# A nanobody against a DUF3310 protein: side chains at the interface

The starting design was a 118-residue nanobody (VHH), modelled against a mostly helical surface of a DUF3310 domain-containing protein from Hyphomicrobiales.

Target sequence: MTHRHIDPKGWTLAKIDDVIGYGGLPAWLELRDAVRSDPNLLPKIRRIASHGTKHGEDIDAYRFWLNIADHLEGEHKAKAAPVGE

Starting nanobody: QVQLQESGGGLVQAGGSLRLSCAASGYTGSIKAMGWYRQAPGKEREFVAAIFWDGETMYADSVKGRFTISRDNAKNTVYLQMNSLKPEDTAVYYCAALGRRRSGSDYWGQGTQVTVSS

Structure prediction before any mutation:
């Protein structure tokens, strides 16, 4: 049931952390698509992913999501940038 | 456990092309994404490209337009087509797989050397 949307899910820091650290492919795709719809999620992702990569544990998922955030931010800026100067 | 084997590296003149392959075997059903990283001597490992398991691709700015990552679903293999190679692309290229918890973290290949001569 794809139209049963509660308003934009509360993408809390805790939920983002759970998705990155423990989520499967569907959860990762949901987060990716959410960022495309709402780039204001990028600071939350960067905060979680930066924290996760600093704690000296095996956290390639968090490093990967920093790279994803960079890519998605660039993609969003390219779409939002006015072509005319 | 996932095992990754890179191949396709070598020596090539600037402006040339190479195609890297990374075959994943073992417990591959939990893979969420695969990607390529590279490390030049004395430098930190850096991101090159990644592909989500639904097929969507992402690239570092330094390789956009020159490198293409792709996936062959039937073989659990990802490829990195590297065109317009520059001496700055010289590095050991590592394949990585991101999977569900324990099975996906730290899955890296042993690396394949790419050397681009001027």
């Amino acid at each position: 049931m794809t139209h049963r949307h509660i308003d934009p899910k509360g993408w809390t820091l805790a939920k983002i952390d759970d998705v990155i650290g423990y989520g499967g492919l569907p959860a990762w795709l949901e987060l990716r698509d959410a960022v495309r719809s709402d780039p204001n999620l990028l600071p939350k992702i960067r905060r979680i992913a930066s924290h996760g990569t600093k704690h000296g544990e095996d956290i390639d998922a968090y490093r990967f999501w920093l790279n994803i955030a960079d890519h998605l931010e660039g993609e969003h800026k390219a779409k939002a940038a006015p072509v005319g100067e | 456990q996932v095992q990754l084997q890179e191949s396709g590296g070598g020596l090539v003149q600037a402006g040339g092309s190479l195609r890297l392959s990374c075959a994943a075997s073992g417990y591959t059903g939990s893979i969420k994404a695969m990607g390529w990283y590279r490390q030049a001597p004395g430098k930190e490992r850096e991101f090159v490209a990644a592909i989500f398991w639904d097929g969507e691709t992402m690239y570092a700015d330094s390789v956009k337009g020159r490198f293409t990552i792709s996936r062959d679903n039937a073989k659990n293999t990802v490829y990195l087509q590297m065109n317009s190679l520059k001496p700055e692309d010289t590095a050991v290229y590592y394949c990585a797989a991101l999977g569900r918890r324990r099975s996906g973290s730290d899955y890296w290949g042993q690396g394949t050397q790419v050397t681009v001569s001027s």

All structures and binding effects described here were computed rather than measured. Numbering is sequential along each chain and follows no antibody scheme.

The nanobody's Ala33, Ala50, Phe52 and Leu98 gathered around target Phe64. In CDR2, Asp54 and Glu56 faced target arginines, while Met58 lay against the helix carrying target Ile68 and His71. CDR1 met the target's Gly23–Gly24 loop, and CDR3 reached target Tyr22, Asp58 and Asp60.

## The glycine loop and the arginine patch

The first variant was K32L+R100S. In CDR1, Lys32 had hydrogen-bonded to the backbone of target Gly23 and rested against Gly24, Leu25 and Trp28, whereas Arg100 in CDR3 had no consistent partner. Predicted binding was reduced. The variant could not be placed reliably on the target, and the two effects could not be separated.

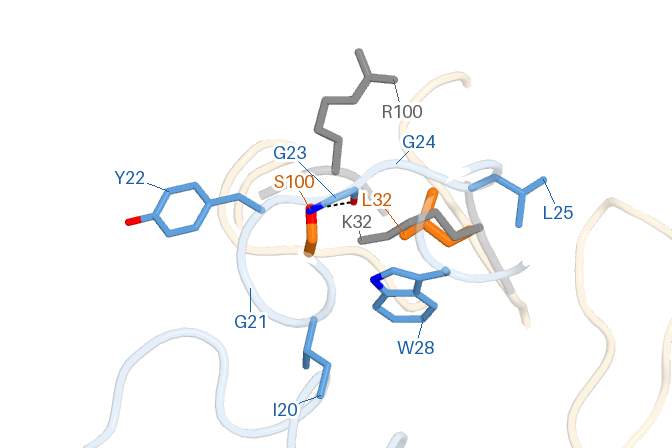
K32L+R100S beside target Tyr22, Gly23, Leu25 and Trp28, with old side chains in gray, new ones in orange and target residues in blue. The close-ups each come from a single predicted structure, whose polar contacts are dashed; the text counts only contacts that most of the models share.

K32L alone changed the lysine at the target's glycine loop while keeping binder Arg100. Predicted binding was greatly reduced, and no dependable complex emerged. Leucine cannot donate a side-chain hydrogen bond, which this parent sequence may have relied on.

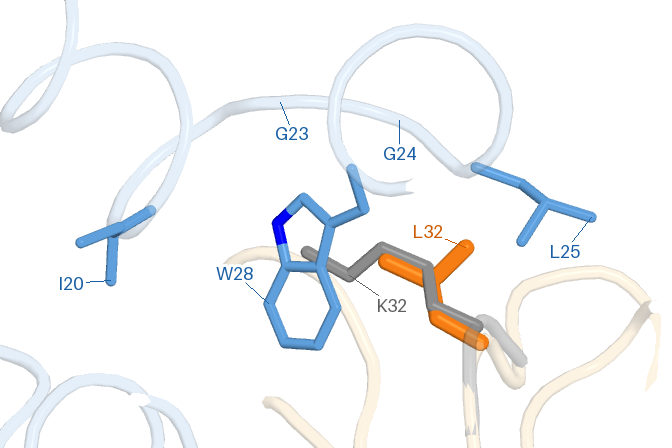
K32L near target Gly23, Gly24, Leu25 and Trp28.

D54M replaced the CDR2 aspartate that touched target Leu29 and formed a salt bridge with Arg32. A large reduction in predicted binding followed. The binding geometry was uncertain, but methionine's hydrophobic surface probably could not make up for the missing charge pair.

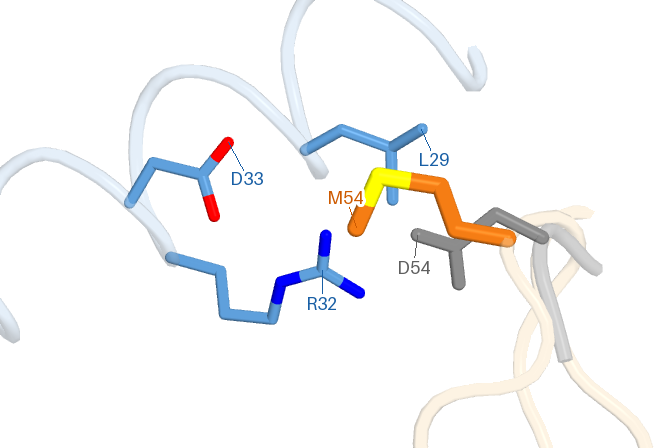
D54M overlaid on the parent's pose, near target Leu29, Arg32 and Asp33.

K32A+R101N shortened both the lysine at target Gly23 and the CDR3 arginine lying against target Tyr22. Predicted binding was sharply reduced, with no clear placement. Either truncation could have removed useful contact surface.

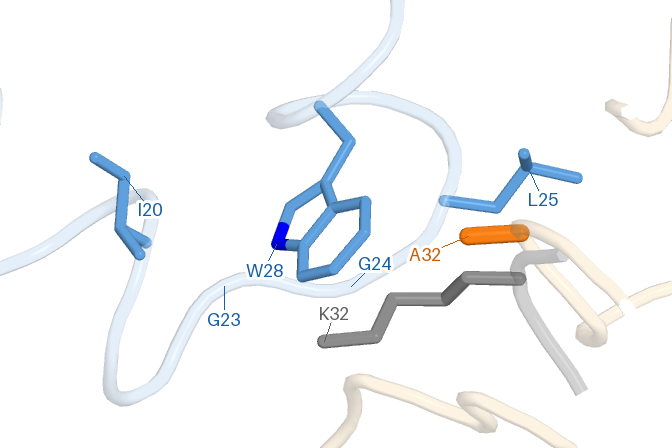
K32A beside target Gly23, Leu25 and Trp28.

K32F+M58Y put aromatic rings in place of the same lysine and of the methionine that touched target Arg32, Ile68, His71 and Leu72. This pair greatly reduced predicted binding and left the new contacts unresolved. Rigid rings may have fitted poorly where flexible chains had been, though neither substitution was isolated.

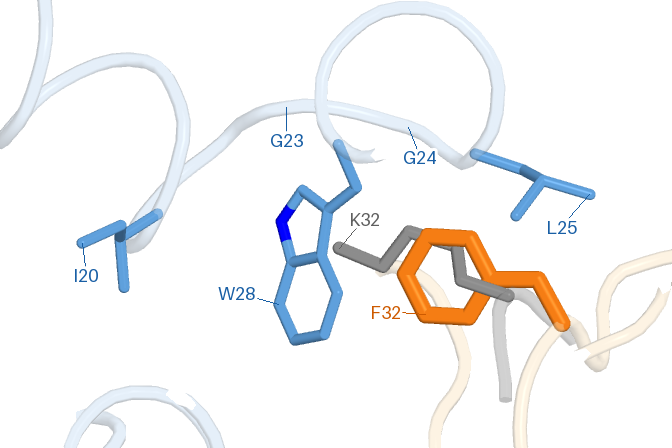
K32F next to target Gly23, Leu25 and Trp28.

D54N exchanged the carboxylate facing target Leu29 and Arg32 for a neutral amide. Predicted binding was strongly reduced, and the complex was poorly defined. Because asparagine is nearly the size of aspartate, the result suggested that charge was part of the requirement.

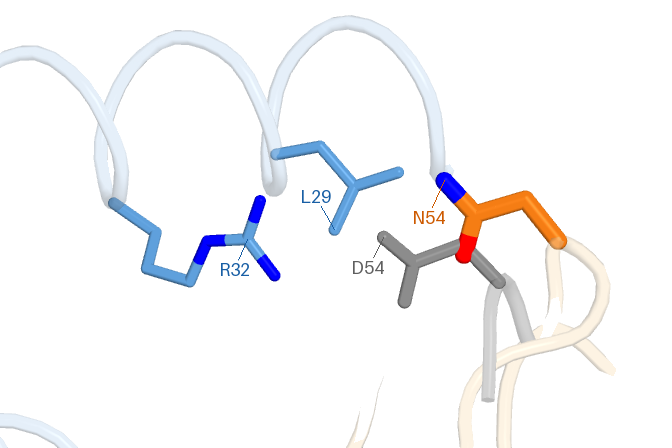
D54N with target Leu29 and Arg32.

D54E+Y59S lengthened the acid paired with target Arg32 and removed the ring of binder Tyr59, whose backbone hydrogen-bonded to target His71. The variant showed greatly reduced predicted binding. No trustworthy arrangement was available to show which substitution mattered.

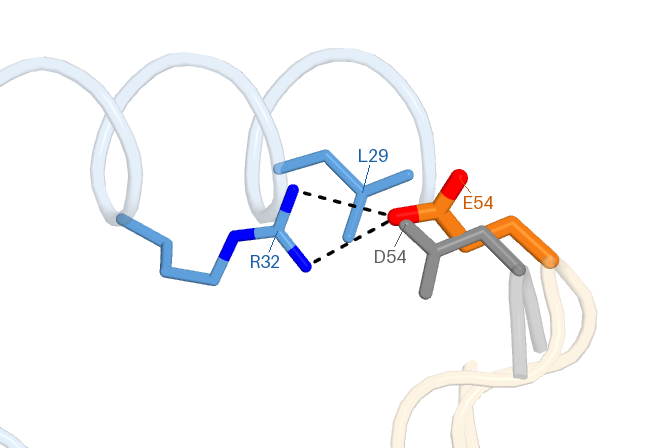
D54E near target Leu29 and Arg32.

D54E alone added one methylene to the side chain at target Leu29 and Arg32. Predicted binding was again greatly reduced, with no settled orientation, so this substitution was sufficient for a large loss. Negative charge apparently had to come with aspartate's short reach.

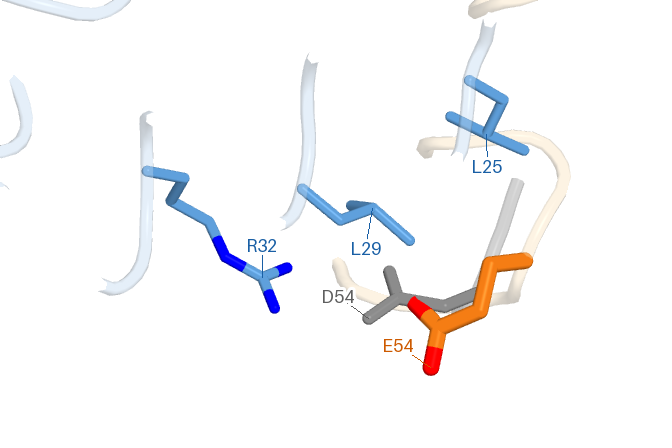
D54E among target Leu25, Leu29 and Arg32.

E56R reversed the charge of a CDR2 glutamate that formed salt bridges with target Arg32 and Arg36 but also lay near target Glu75. The reversal greatly reduced predicted binding. New contacts could not be assigned, but repulsion from the arginines plausibly outweighed any attraction to Glu75.

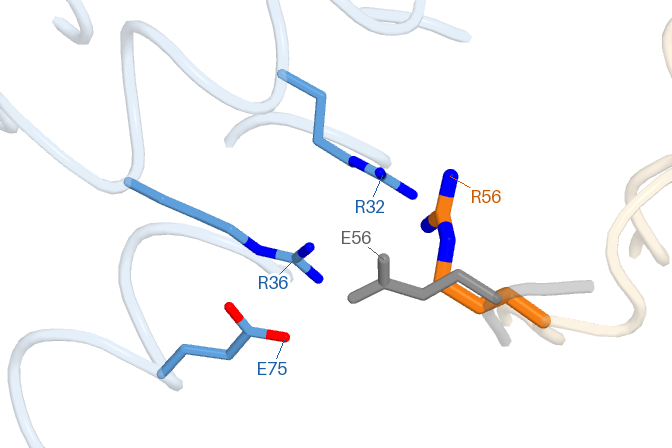
E56R with target Arg32, Arg36 and Glu75.

## His71 and the aromatic centre

Y59S alone changed the residue whose backbone bonded to target His71. Predicted binding was essentially unchanged. Serine kept the hydrogen bond, consistent with a main-chain interaction that needed no ring. The starting design remained the parent sequence.

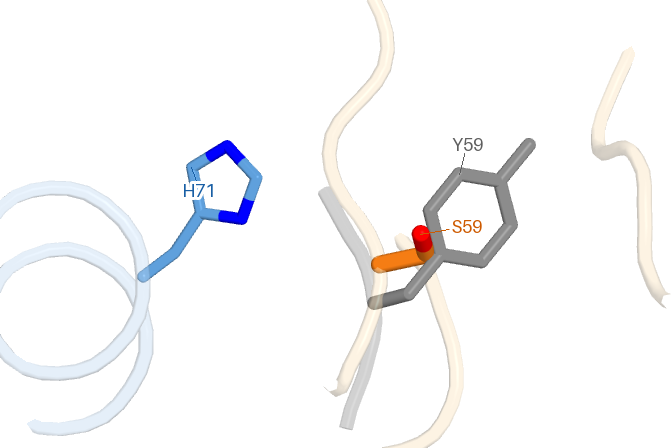
Y59S beside target His71.

L98F+S103N altered CDR3, where Leu98 touched target Trp28, Asp60 and Phe64 and Ser103 made no lasting contact. Predicted binding was greatly improved, and this variant became the parent sequence. Phe98 kept leucine's partners and also reached target Ala61, while Asn103 found no regular partner. The larger ring probably filled the space beside the target's aromatic residues more fully, although a contribution from Asn103 could not be excluded.

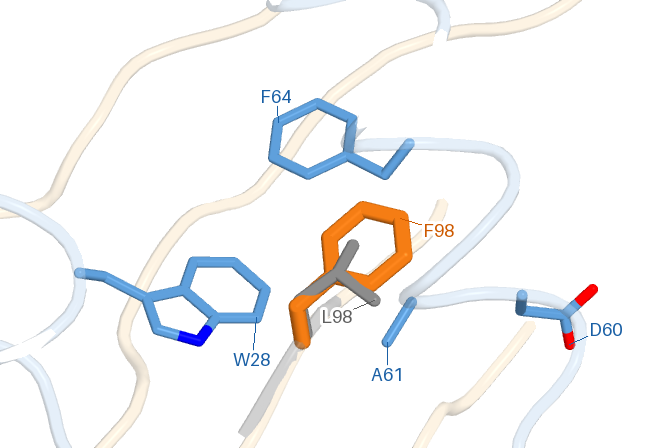
L98F against target Trp28, Asp60, Ala61 and Phe64.

## Charged residues around the centre

R100S removed a CDR3 arginine that, in the new parent sequence, only grazed target Tyr22, Gly23 and Gly24. It left predicted binding about unchanged and was not kept. Serine made no persistent contact, suggesting that the arginine's glancing contacts had contributed little.

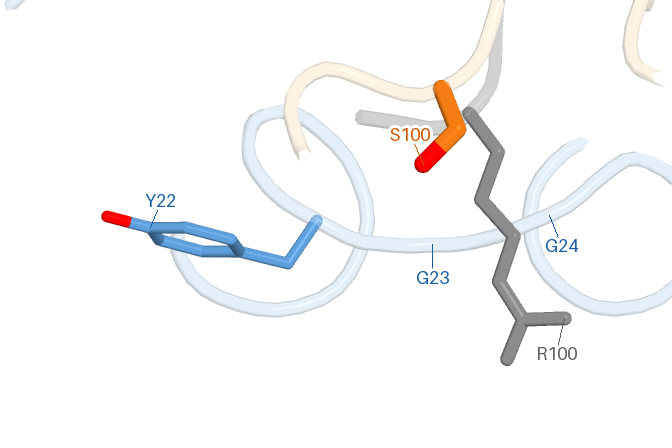
R100S near target Tyr22, Gly23 and Gly24.

D54E was next made in the parent sequence carrying L98F+S103N, where Asp54 still met target Leu29 and Arg32. Predicted binding was greatly reduced. Glutamate retained both interactions, including the salt bridge, but binder Trp53 lost contact with target Leu25, and binder Phe98 with target Ala61. Accommodating the longer acid may have shifted the nanobody, preserving a charge pair at the expense of packing elsewhere.

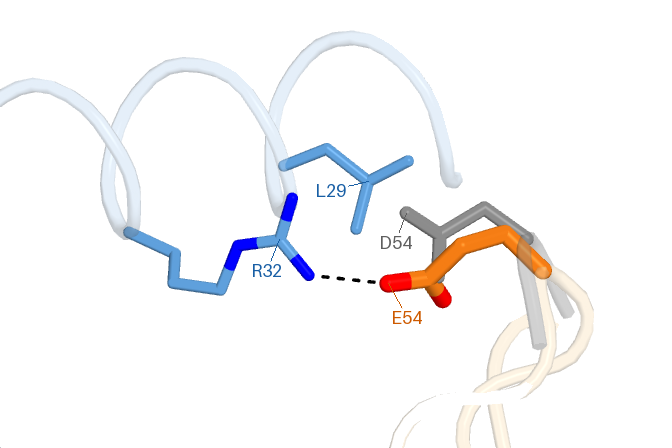
D54E facing target Leu29 and Arg32.

E56D shortened the neighbouring acid, which lay against target Arg32 and formed salt bridges with both Arg32 and Arg36. Predicted binding was improved, and E56D joined the parent sequence. Aspartate had the same partners, so the contacts alone did not explain the gain. One possibility is that a shorter side chain gave up less freedom on binding.

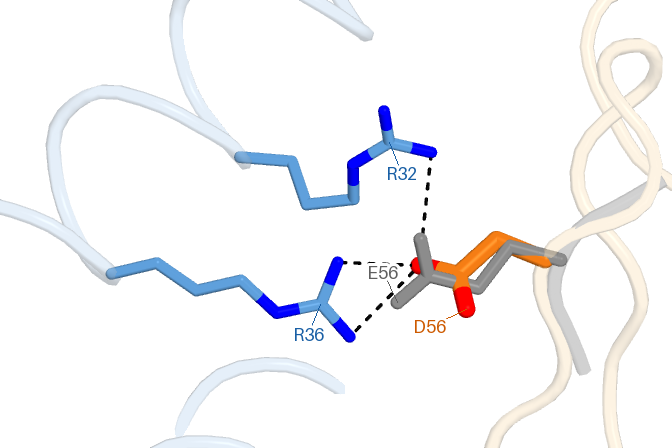
E56D facing target Arg32 and Arg36.

## The Ile68 helix and the interface rim

M58I+R100S replaced the methionine spanning target Arg32, Ile68, His71 and Leu72, along with the arginine now brushing target Gly24. Predicted binding was effectively unchanged, and the parent sequence stayed. Ile58 touched target Phe64, Ile68 and His71, while Ser100 skimmed Gly23 and Gly24. Binder Phe47 gained contact with target Phe64, and binder Asp106 with target Asp60, but binder Phe52 lost target Trp28, Phe64 and Trp65. These gains and losses may have cancelled.

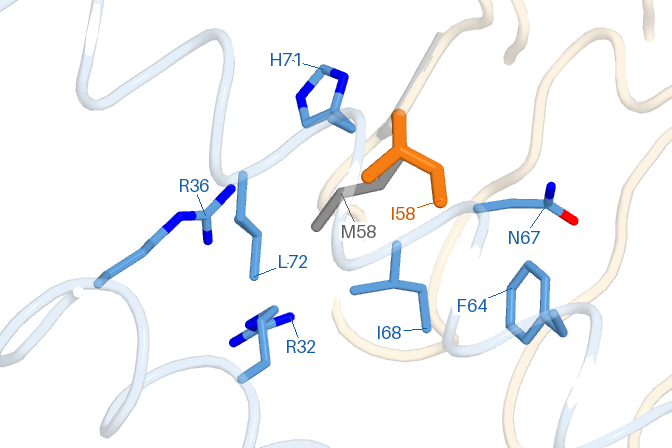
M58I among target Arg32, Phe64, Ile68, His71 and Leu72.

K32L+M58I combined the same methionine substitution with replacement of the lysine bonded to target Gly23. Predicted binding remained about unchanged, and neither substitution was carried forward. Leu32 lacked the hydrogen bond but still lay against target Gly24, Leu25 and Trp28, while binder Ile58, Phe47 and Phe52 traded contacts as before. The contrast with K32L in the starting design suggested that the hydrogen bond mattered less once other parts of the interface had changed, though compensation by Ile58 was also possible.

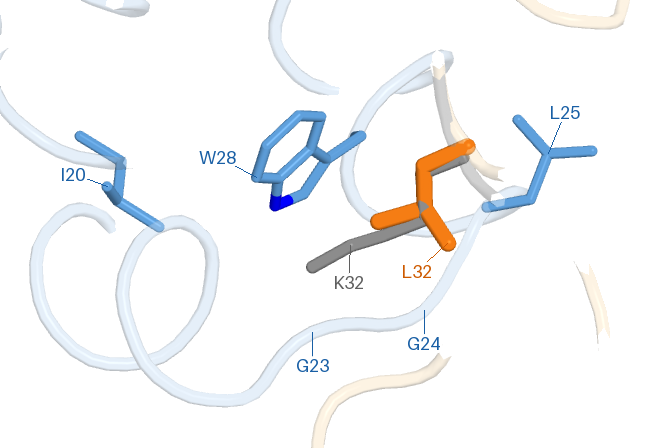
K32L beside target Gly23, Gly24, Leu25 and Trp28.

D54R+R102Y changed the aspartate at target Leu29 and Arg32, together with a CDR3 arginine that now touched target Gly21 and Tyr22 and hydrogen-bonded to the latter. Predicted binding was greatly reduced, with no reliable docking geometry. Placing a positive charge beside target Arg32 was a likely cause, given the other results at binder position 54, but losing Arg102 may also have mattered.

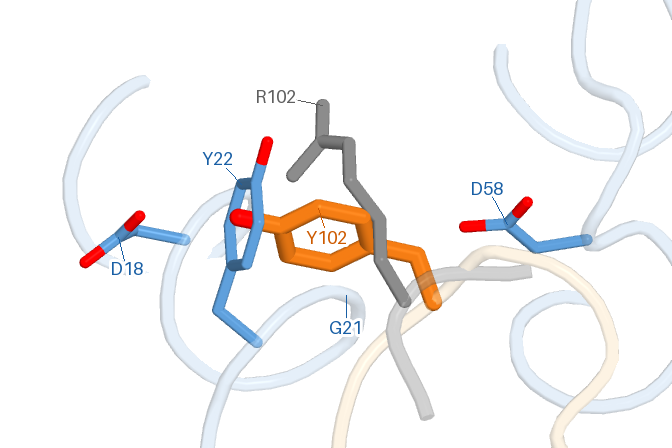
R102Y overlaid on the parent's pose, near target Asp18, Gly21, Tyr22 and Asp58.

## The interface as a whole

The best design carried E56D+L98F+S103N, and its predicted binding was greatly improved over the start. In its confidently modelled interface, Asn103 touched target Asp58, and framework residues Tyr37 and Trp108 hydrogen-bonded to target Asn67 and Asp60, respectively.

Final nanobody: QVQLQESGGGLVQAGGSLRLSCAASGYTGSIKAMGWYRQAPGKEREFVAAIFWDGDTMYADSVKGRFTISRDNAKNTVYLQMNSLKPEDTAVYYCAAFGRRRNGSDYWGQGTQVTVSS

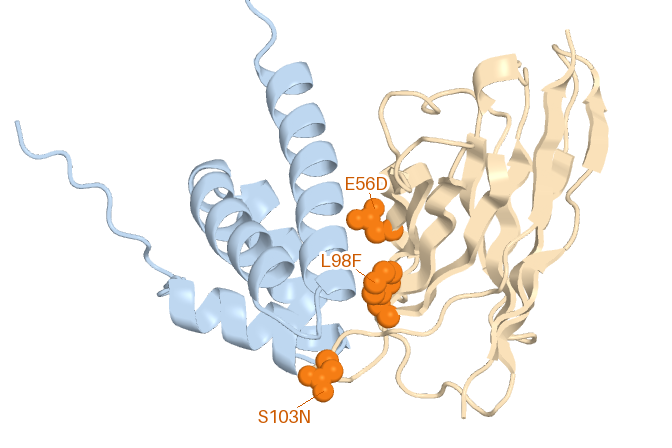
The final complex, with the target in pale blue, the nanobody in pale orange and the side chains from E56D+L98F+S103N as orange spheres.

Against this target, the predictions favored a hydrophobic centre bordered by precisely placed acids. Binder Phe52 and Phe98 covered target Trp28 and Phe64, with the small Ala33 and Ala50 alongside, although the gain with Phe98 was seen only together with Asn103. Facing the target's Arg32 and Arg36 patch, aspartate was preferred to glutamate at both binder positions 54 and 56.

Lysine was the safest choice at binder position 32, with leucine tolerated only in the later parent sequence alongside M58I. Position 58 accepted methionine or, in the pairs tried, isoleucine, and positions 59 and 100 accepted serine. The predictions argued most clearly against neutralizing or lengthening binder Asp54, and against presenting positive charge to the target's arginines.